Q: Which surface of the target does this nanobody cover? The target is a thioredoxin from Mortierellaceae.

Target sequence: MSPARSFQSSARFLNGQVHDASDDTFQKLISVKETVIVDFHANWCRPCHMLDPIIRDAVKSTSGTTLVRVDVDECPKTAAKYSIASIPAVFALKNGDVAGKFVGALPKNAVKEFVESHATKA

Starting nanobody: EVQLVESGGGLVQPGGSLTLSCAASGSTSSITSMAWYRQAPGKKRELVAEISIGGSTVYMDSVKGRFTISRDNAKNSVYLQMNSLRAEDTAVYYCAAYVRRGRGMQDIHWGQGTLVTVSS

Co-folded model of the target and the binder:
């Protein structure tokens, strides 16, 4: 076993990146080392619009996370794979697998806790 | 802490049937839904069916009409009845439970999986 490089903390996470997925790009976007926060939303969804800045800020401020936004009207195949019945629906994915979720807009503190608790550790 | 144990996997011919069982133990009072996922060789794990504590169900499109998820609250168990099995249903099937963490948040817990092989 090689000794760990003494360059700890130099592991580069794609921290704070935000992606708008399509059904064709979604799988690649979630195939990363960082925890992926997936936000299922639609233009007609007012709670989704209220959640958007909160979740962007939580991801931007949390190392080891990225954000993938999925418009359920543009990405019906992806929405079906996650059995989306109501929006906003937010999932934390680790190594492509669901680790947790919440449905509905939550206050900033709860969203930050959700994102932080699932962040990839170095 | 929730523990999930799957059973019922095996080898079956196309067109055949199997019933998968999953028993939950431990801190089961916080379970909000249970689900079956599957992972075929070389593919990502995907949701097959989910049932909430209230009885609402959802299914992936390719299994609708062939698979039925059901639950027994007294035994903290979920079942997947799989009928009209096809080769593409071959996968390791994983039981999962969403467990309430509080404040509207849920965490998922995974079982170890049971292999279903559909082959002539």
């Amino acid at each position: 076993m090689s000794p760990a490089r003494s360059f700890q903390s130099s592991a580069r996470f794609l921290n704070g990146q935000v992606h708008d997925a399509s059904d064709d790009t979604f799988q690649k976007l979630i195939s990363v080392k960082e925890t992926v926060i997936v936000d299922f939303h639609a233009n007609w969804c007012r709670p989704c619009h209220m959640l958007d800045p909160i979740i962007r800020d939580a991801v931007k401020s949390t190392s080891g996370t990225t954000l993938v936004r999925v418009d359920v009207d543009e990405c019906p195949k992806t929405a079906a794979k996650y059995s989306i019945a109501s929006i906003p629906a937010v999932f934390a994915l680790k190594n492509g697998d669901v680790a947790g979720k919440f449905v509905g807009a939550l206050p900033k503190n709860a969203v930050k806790e959700f994102v932080e608790s699932h962040a990839t550790k170095a | 802490e929730v523990q999930l144990v799957e059973s019922g996997g095996g080898l079956v011919q196309p067109g055949g049937s199997l019933t998968l069982s999953c028993a939950a133990s431990g801190s089961t009072s916080s379970i909000t839904s249970m689900a079956w996922y599957r992972q075929a060789p070389g593919k990502k794990r995907e949701l097959v069916a989910e049932i909430s504590i209230g009885g609402s169900t959802v299914y992936m499109d390719s299994v609708k009409g062939r698979f039925t998820i059901s639950r027994d609250n007294a035994k903290n168990s979920v079942y997947l009845q799989m009928n009209s099995l096809r080769a593409e249903d071959t996968a390791v099937y994983y039981c999962a439970a969403y467990v309430r963490r509080g404040r509207g948040m849920q965490d998922i817990h995974w079982g170890q999986g049971t292999l279903v092989t559909v082959s002539s």

A: It covers a strand running from target D97 to V103, the helix that follows, and a loop at S83. Numbering is sequential along each chain, not by an antibody scheme. All structures and outcomes here come from computation, and none from an assay.

Q: How would you tag the first trial, nanobody mutation I108Y: better, worse or tie?

A: Far worse, by prediction. In CDR3, I108 rests against target V98 and A99 and forms a backbone hydrogen bond with A99. The tyrosine variant cannot be placed reliably, perhaps because the ring is too bulky here. The starting design remains the reference, meaning the best so far.

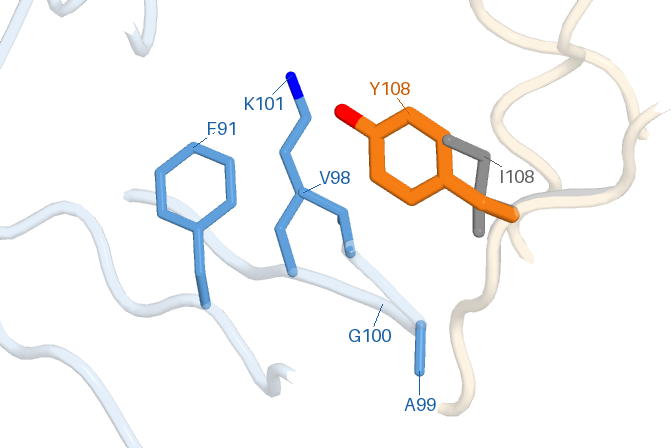
I108Y laid onto the reference pose near target V98, A99 and G100, with the old side chain gray, the new one orange and target residues blue. Dashes in these pictures mark polar contacts in a single prediction; some don't hold up in repeat predictions, and the text doesn't count them.

Q: Can I order M105I without worrying about losing binding?

A: No, predicted binding drops. M105 in CDR3 lies against target E113 and F114. Isoleucine keeps target F114 but trades E113 for F102 and L106. Its shorter, branched shape may fit the helix less well.

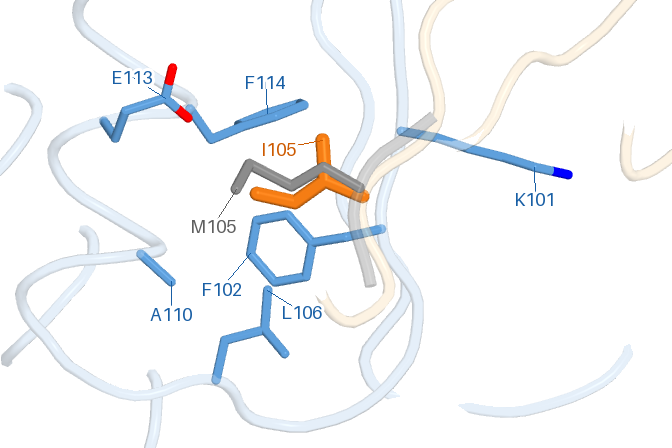
M105I with target F102, L106, E113 and F114.

Q: Before V58T goes on the order sheet, does it hurt binding?

A: No, it is predicted to help. V58 in CDR2 touches target S83. The similarly sized threonine keeps that contact and adds a hydrogen bond to the serine, which plausibly explains the gain. V58T joins the reference.

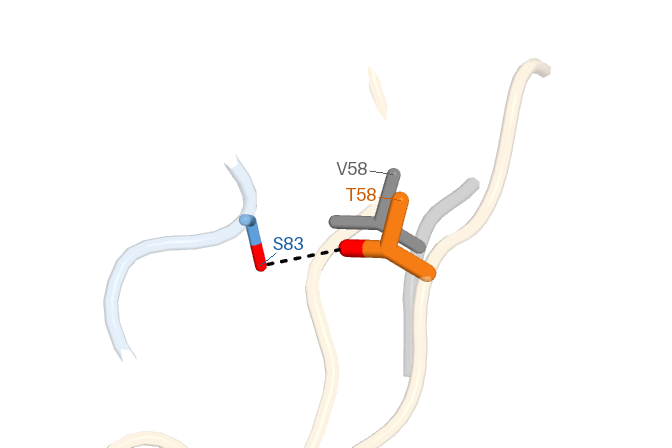
V58T beside target S83.

Q: Does R103S retain less affinity than the reference?

A: Yes, it is expected to retain less. R103 in CDR3 hydrogen-bonds to target N109, leans on A110 and forms a salt bridge with E113. Serine only grazes target L106, and binder M105 also loses touch with target E113. Binder R101 takes over the salt bridge, apparently without making up the loss.

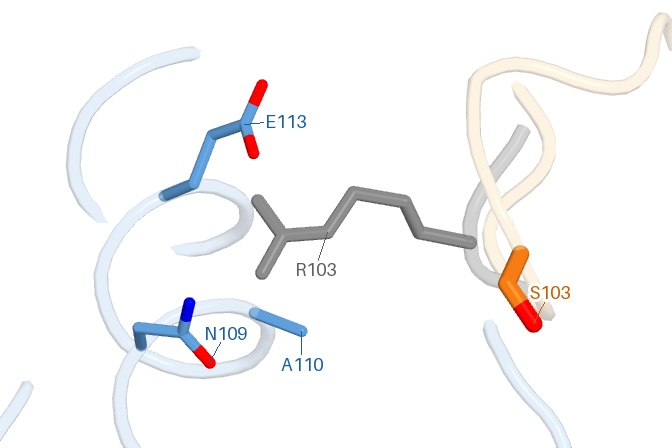
R103S with target N109, A110 and E113.

Q: Which direction does binding move with Q106L?

A: Sharply downward in the prediction. At this CDR3 position, both residues lie against target K101 and share a backbone hydrogen bond with it. Binder T58 loses its packing against target S83, but the contacts do not explain so large a drop.

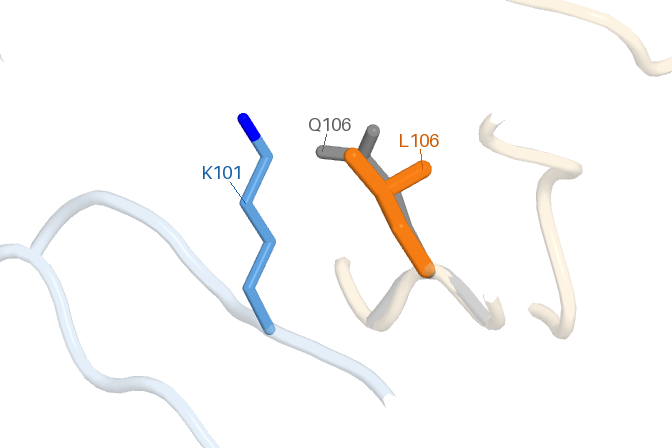
Q106L beside target K101.

Q: Does the nanobody bind better with Y98H?

A: No, modelled binding is far worse. Y98 in CDR3 sits against target V98 and K101, whereas the histidine variant has no dependable pose. A smaller, more polar ring may cover this stretch of strand poorly.

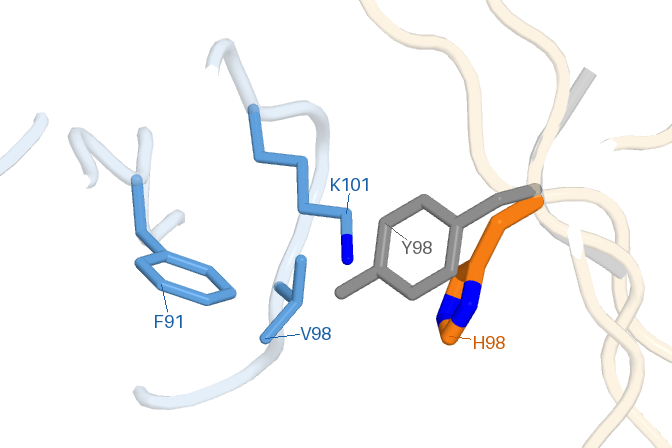
Y98H laid onto the reference pose near target F91, V98 and K101.

Q: Is G104Y better, worse or a tie?

A: A predicted tie, so the reference stands. G104 in CDR3 only brushes target K101, F102 and V103. Tyrosine reaches target L106 and A110, but binder R103 loses its contact with A110 and its salt bridge to target E113. Gain and loss may cancel.

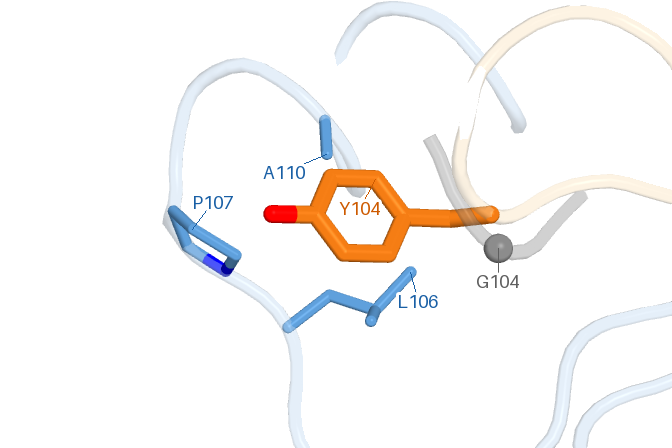
G104Y with target L106, P107 and A110.

Q: Can I order E50H and count on keeping binding?

A: No, binding is expected to fall steeply. E50 in CDR2 forms a salt bridge with target K101 in the starting design, though in the reference it only skims that lysine and target S83. Histidine yields no trustworthy pose. A negative charge near the lysine may matter more than such light contact suggests.

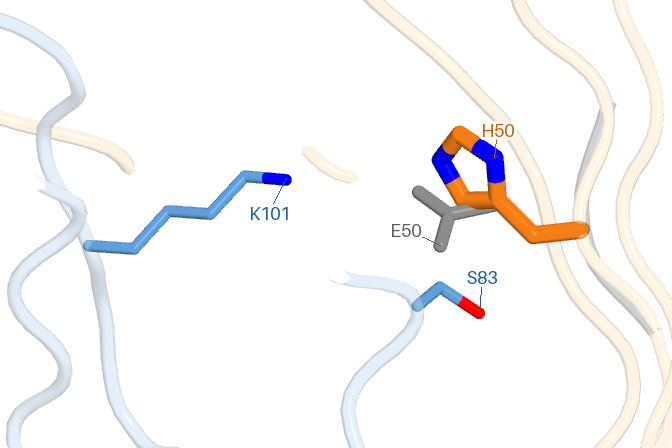
E50H laid onto the reference pose near target S83 and K101.

Q: Before I order I108M, does it hurt binding?

A: No, it is essentially neutral in the prediction and is not carried forward. Like isoleucine, methionine lies against target V98 and A99 and keeps the backbone bond to A99. A flexible hydrophobic chain seems to fit where tyrosine does not.

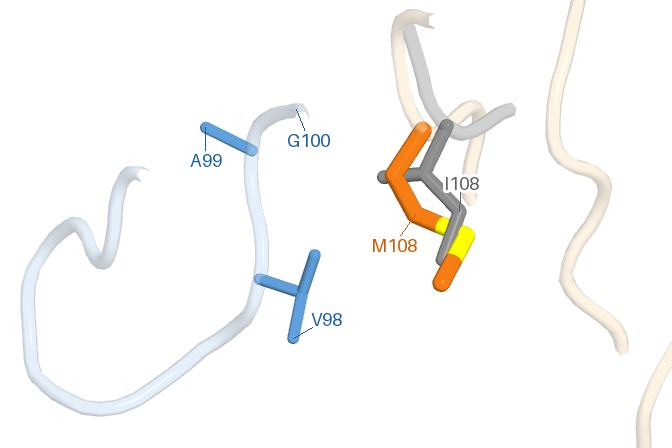
I108M with target V98, A99 and G100.

Q: Does R103Y hold less affinity than the reference?

A: Yes, computed affinity is lower. Tyrosine still meets target A110 but gives up the hydrogen bond to N109 and the salt bridge to E113. Among other shifts, binder M105 swaps target A110 and E113 for F102. A ring appears to be a poor substitute for the charge.

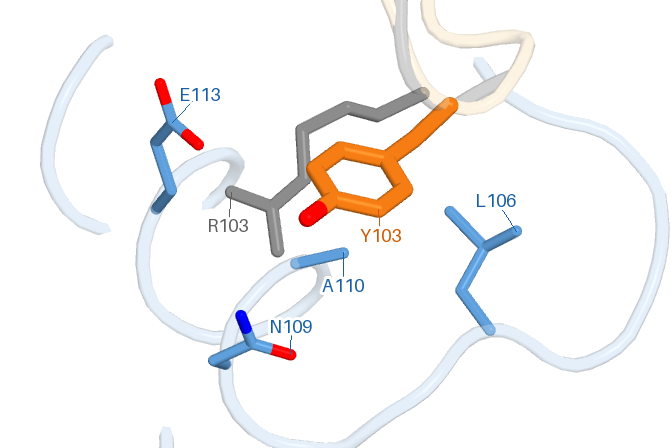
R103Y with target L106, N109, A110 and E113.

Q: Which way does binding go with R101S?

A: Downward, as modelled. R101 in CDR3 hydrogen-bonds to target S117 and H118, while serine, probably too short, finds no stable partner. Binder R103 also loses its hold on target A110 and E113. A bond gained between binder D107 and target H118 does not seem to compensate.

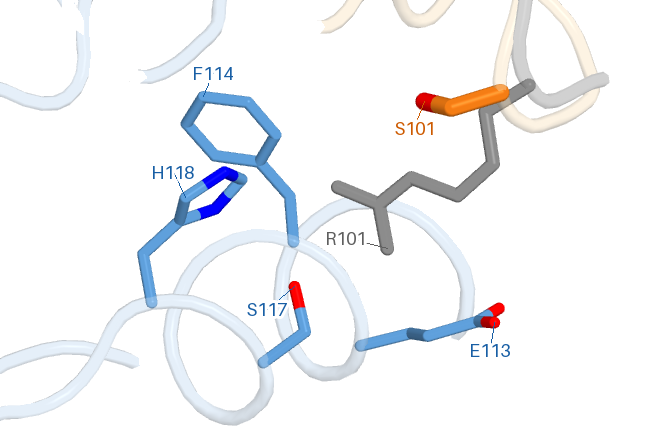
R101S with target E113, F114, S117 and H118.

Q: Does Q106D make it bind better?

A: No, predicted binding is about the same, and Q106 stays. Aspartate keeps the backbone bond to target K101 but no longer packs against it, and binder M105 loses contact with target E113. Set beside leucine, this suggests that polarity matters more than packing next to the lysine.

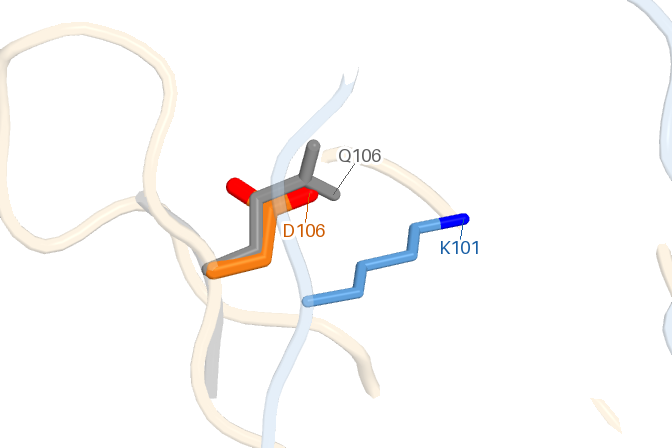
Q106D beside target K101.

Q: Which tag fits R103K: better, worse or tie?

A: Tie, by prediction, so arginine remains. Lysine drops the contacts with target N109 and A110 but preserves the salt bridge with E113. Since serine and tyrosine both fare worse, positive charge looks like the main requirement.

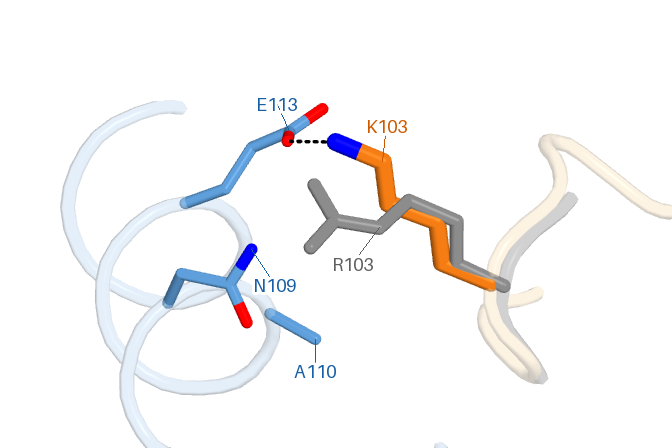
R103K with target N109, A110 and E113.

Q: Is G104D safe to order without losing binding?

A: No, binding is predicted to weaken. Aspartate adds packing against target L106 that glycine lacks, but binder R103 again loses target A110 and E113. Aspartate offers less compensating surface than tyrosine, and its charge may be unwelcome near that glutamate.

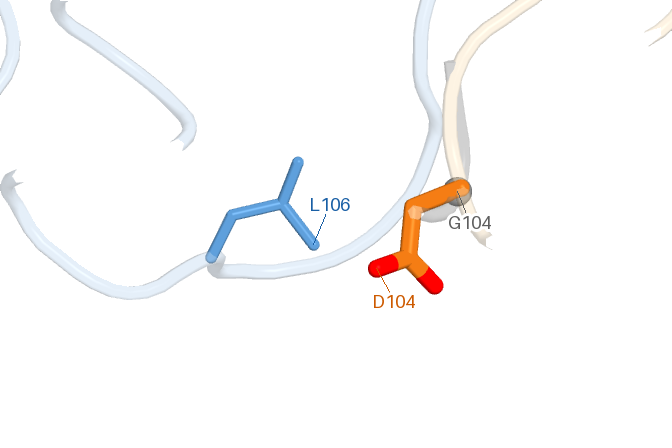
G104D beside target L106.

Q: Before I add M105W to the order, does binding suffer?

A: No, the computed effect is about neutral, and methionine stays. Tryptophan keeps target E113 and F114, leaves A110, and adds F102 and H118. Binder D107 gains a hydrogen bond to target H118, but binder R101 loses both of its own, which may offset the gains.

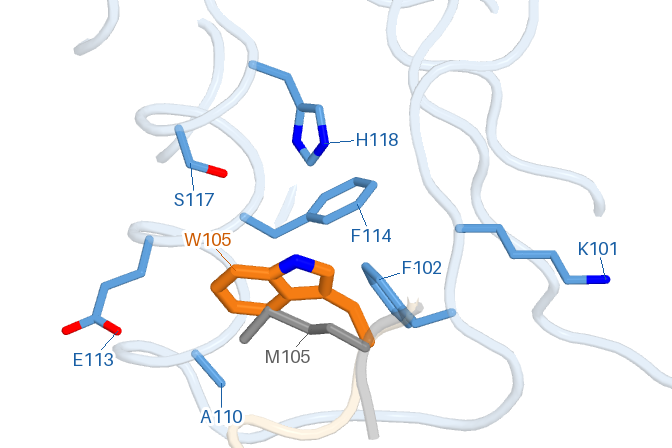
M105W with target F102, E113, F114, S117 and H118.

Q: Does Y98W retain less affinity than the reference?

A: No, it is predicted to hold more, and it becomes the reference. Tryptophan keeps the tyrosine's contacts with target V98 and K101 and extends to F91, A99 and G100. Binder W110 also settles against target V98, though binder T58 loses its packing against target S83. Broader coverage of the strand is the likely benefit.

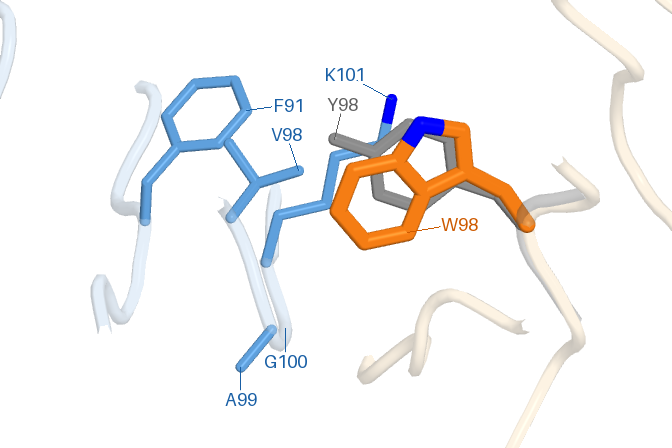
Y98W with target F91, V98, A99, G100 and K101.

Q: Which design is best overall?

A: The one carrying V58T and Y98W. Its predicted binding is far better than the start's, and its interface is modelled with confidence.

Final sequence: EVQLVESGGGLVQPGGSLTLSCAASGSTSSITSMAWYRQAPGKKRELVAEISIGGSTTYMDSVKGRFTISRDNAKNSVYLQMNSLRAEDTAVYYCAAWVRRGRGMQDIHWGQGTLVTVSS

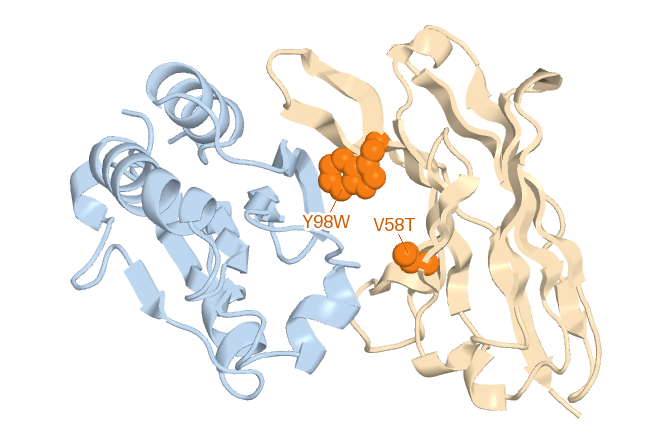
The whole final complex, with the target pale blue, the nanobody pale orange and the V58T and Y98W side chains as orange spheres.

Q: So what does this target want from a binder?

A: The predictions favor a CDR3 that pairs its backbone with the target strand, through binder positions 106 and 108, and also grips the helix. Along the strand, they prefer the binder to have a large aromatic at 98, glutamine or aspartate at 106, and isoleucine or methionine at 108.

On the helix, they favor arginine at binder 101 for target S117 and H118, a positive charge at binder 103 for target E113, and methionine or tryptophan at binder 105 against target F114. In CDR2, they favor threonine at 58 to bond with target S83, and keeping E50.

They weigh most heavily against histidine at binder 50 or 98, leucine at 106 and tyrosine at 108. They also discourage serine at 101, losing the charge at 103, aspartate at 104 and isoleucine at 105.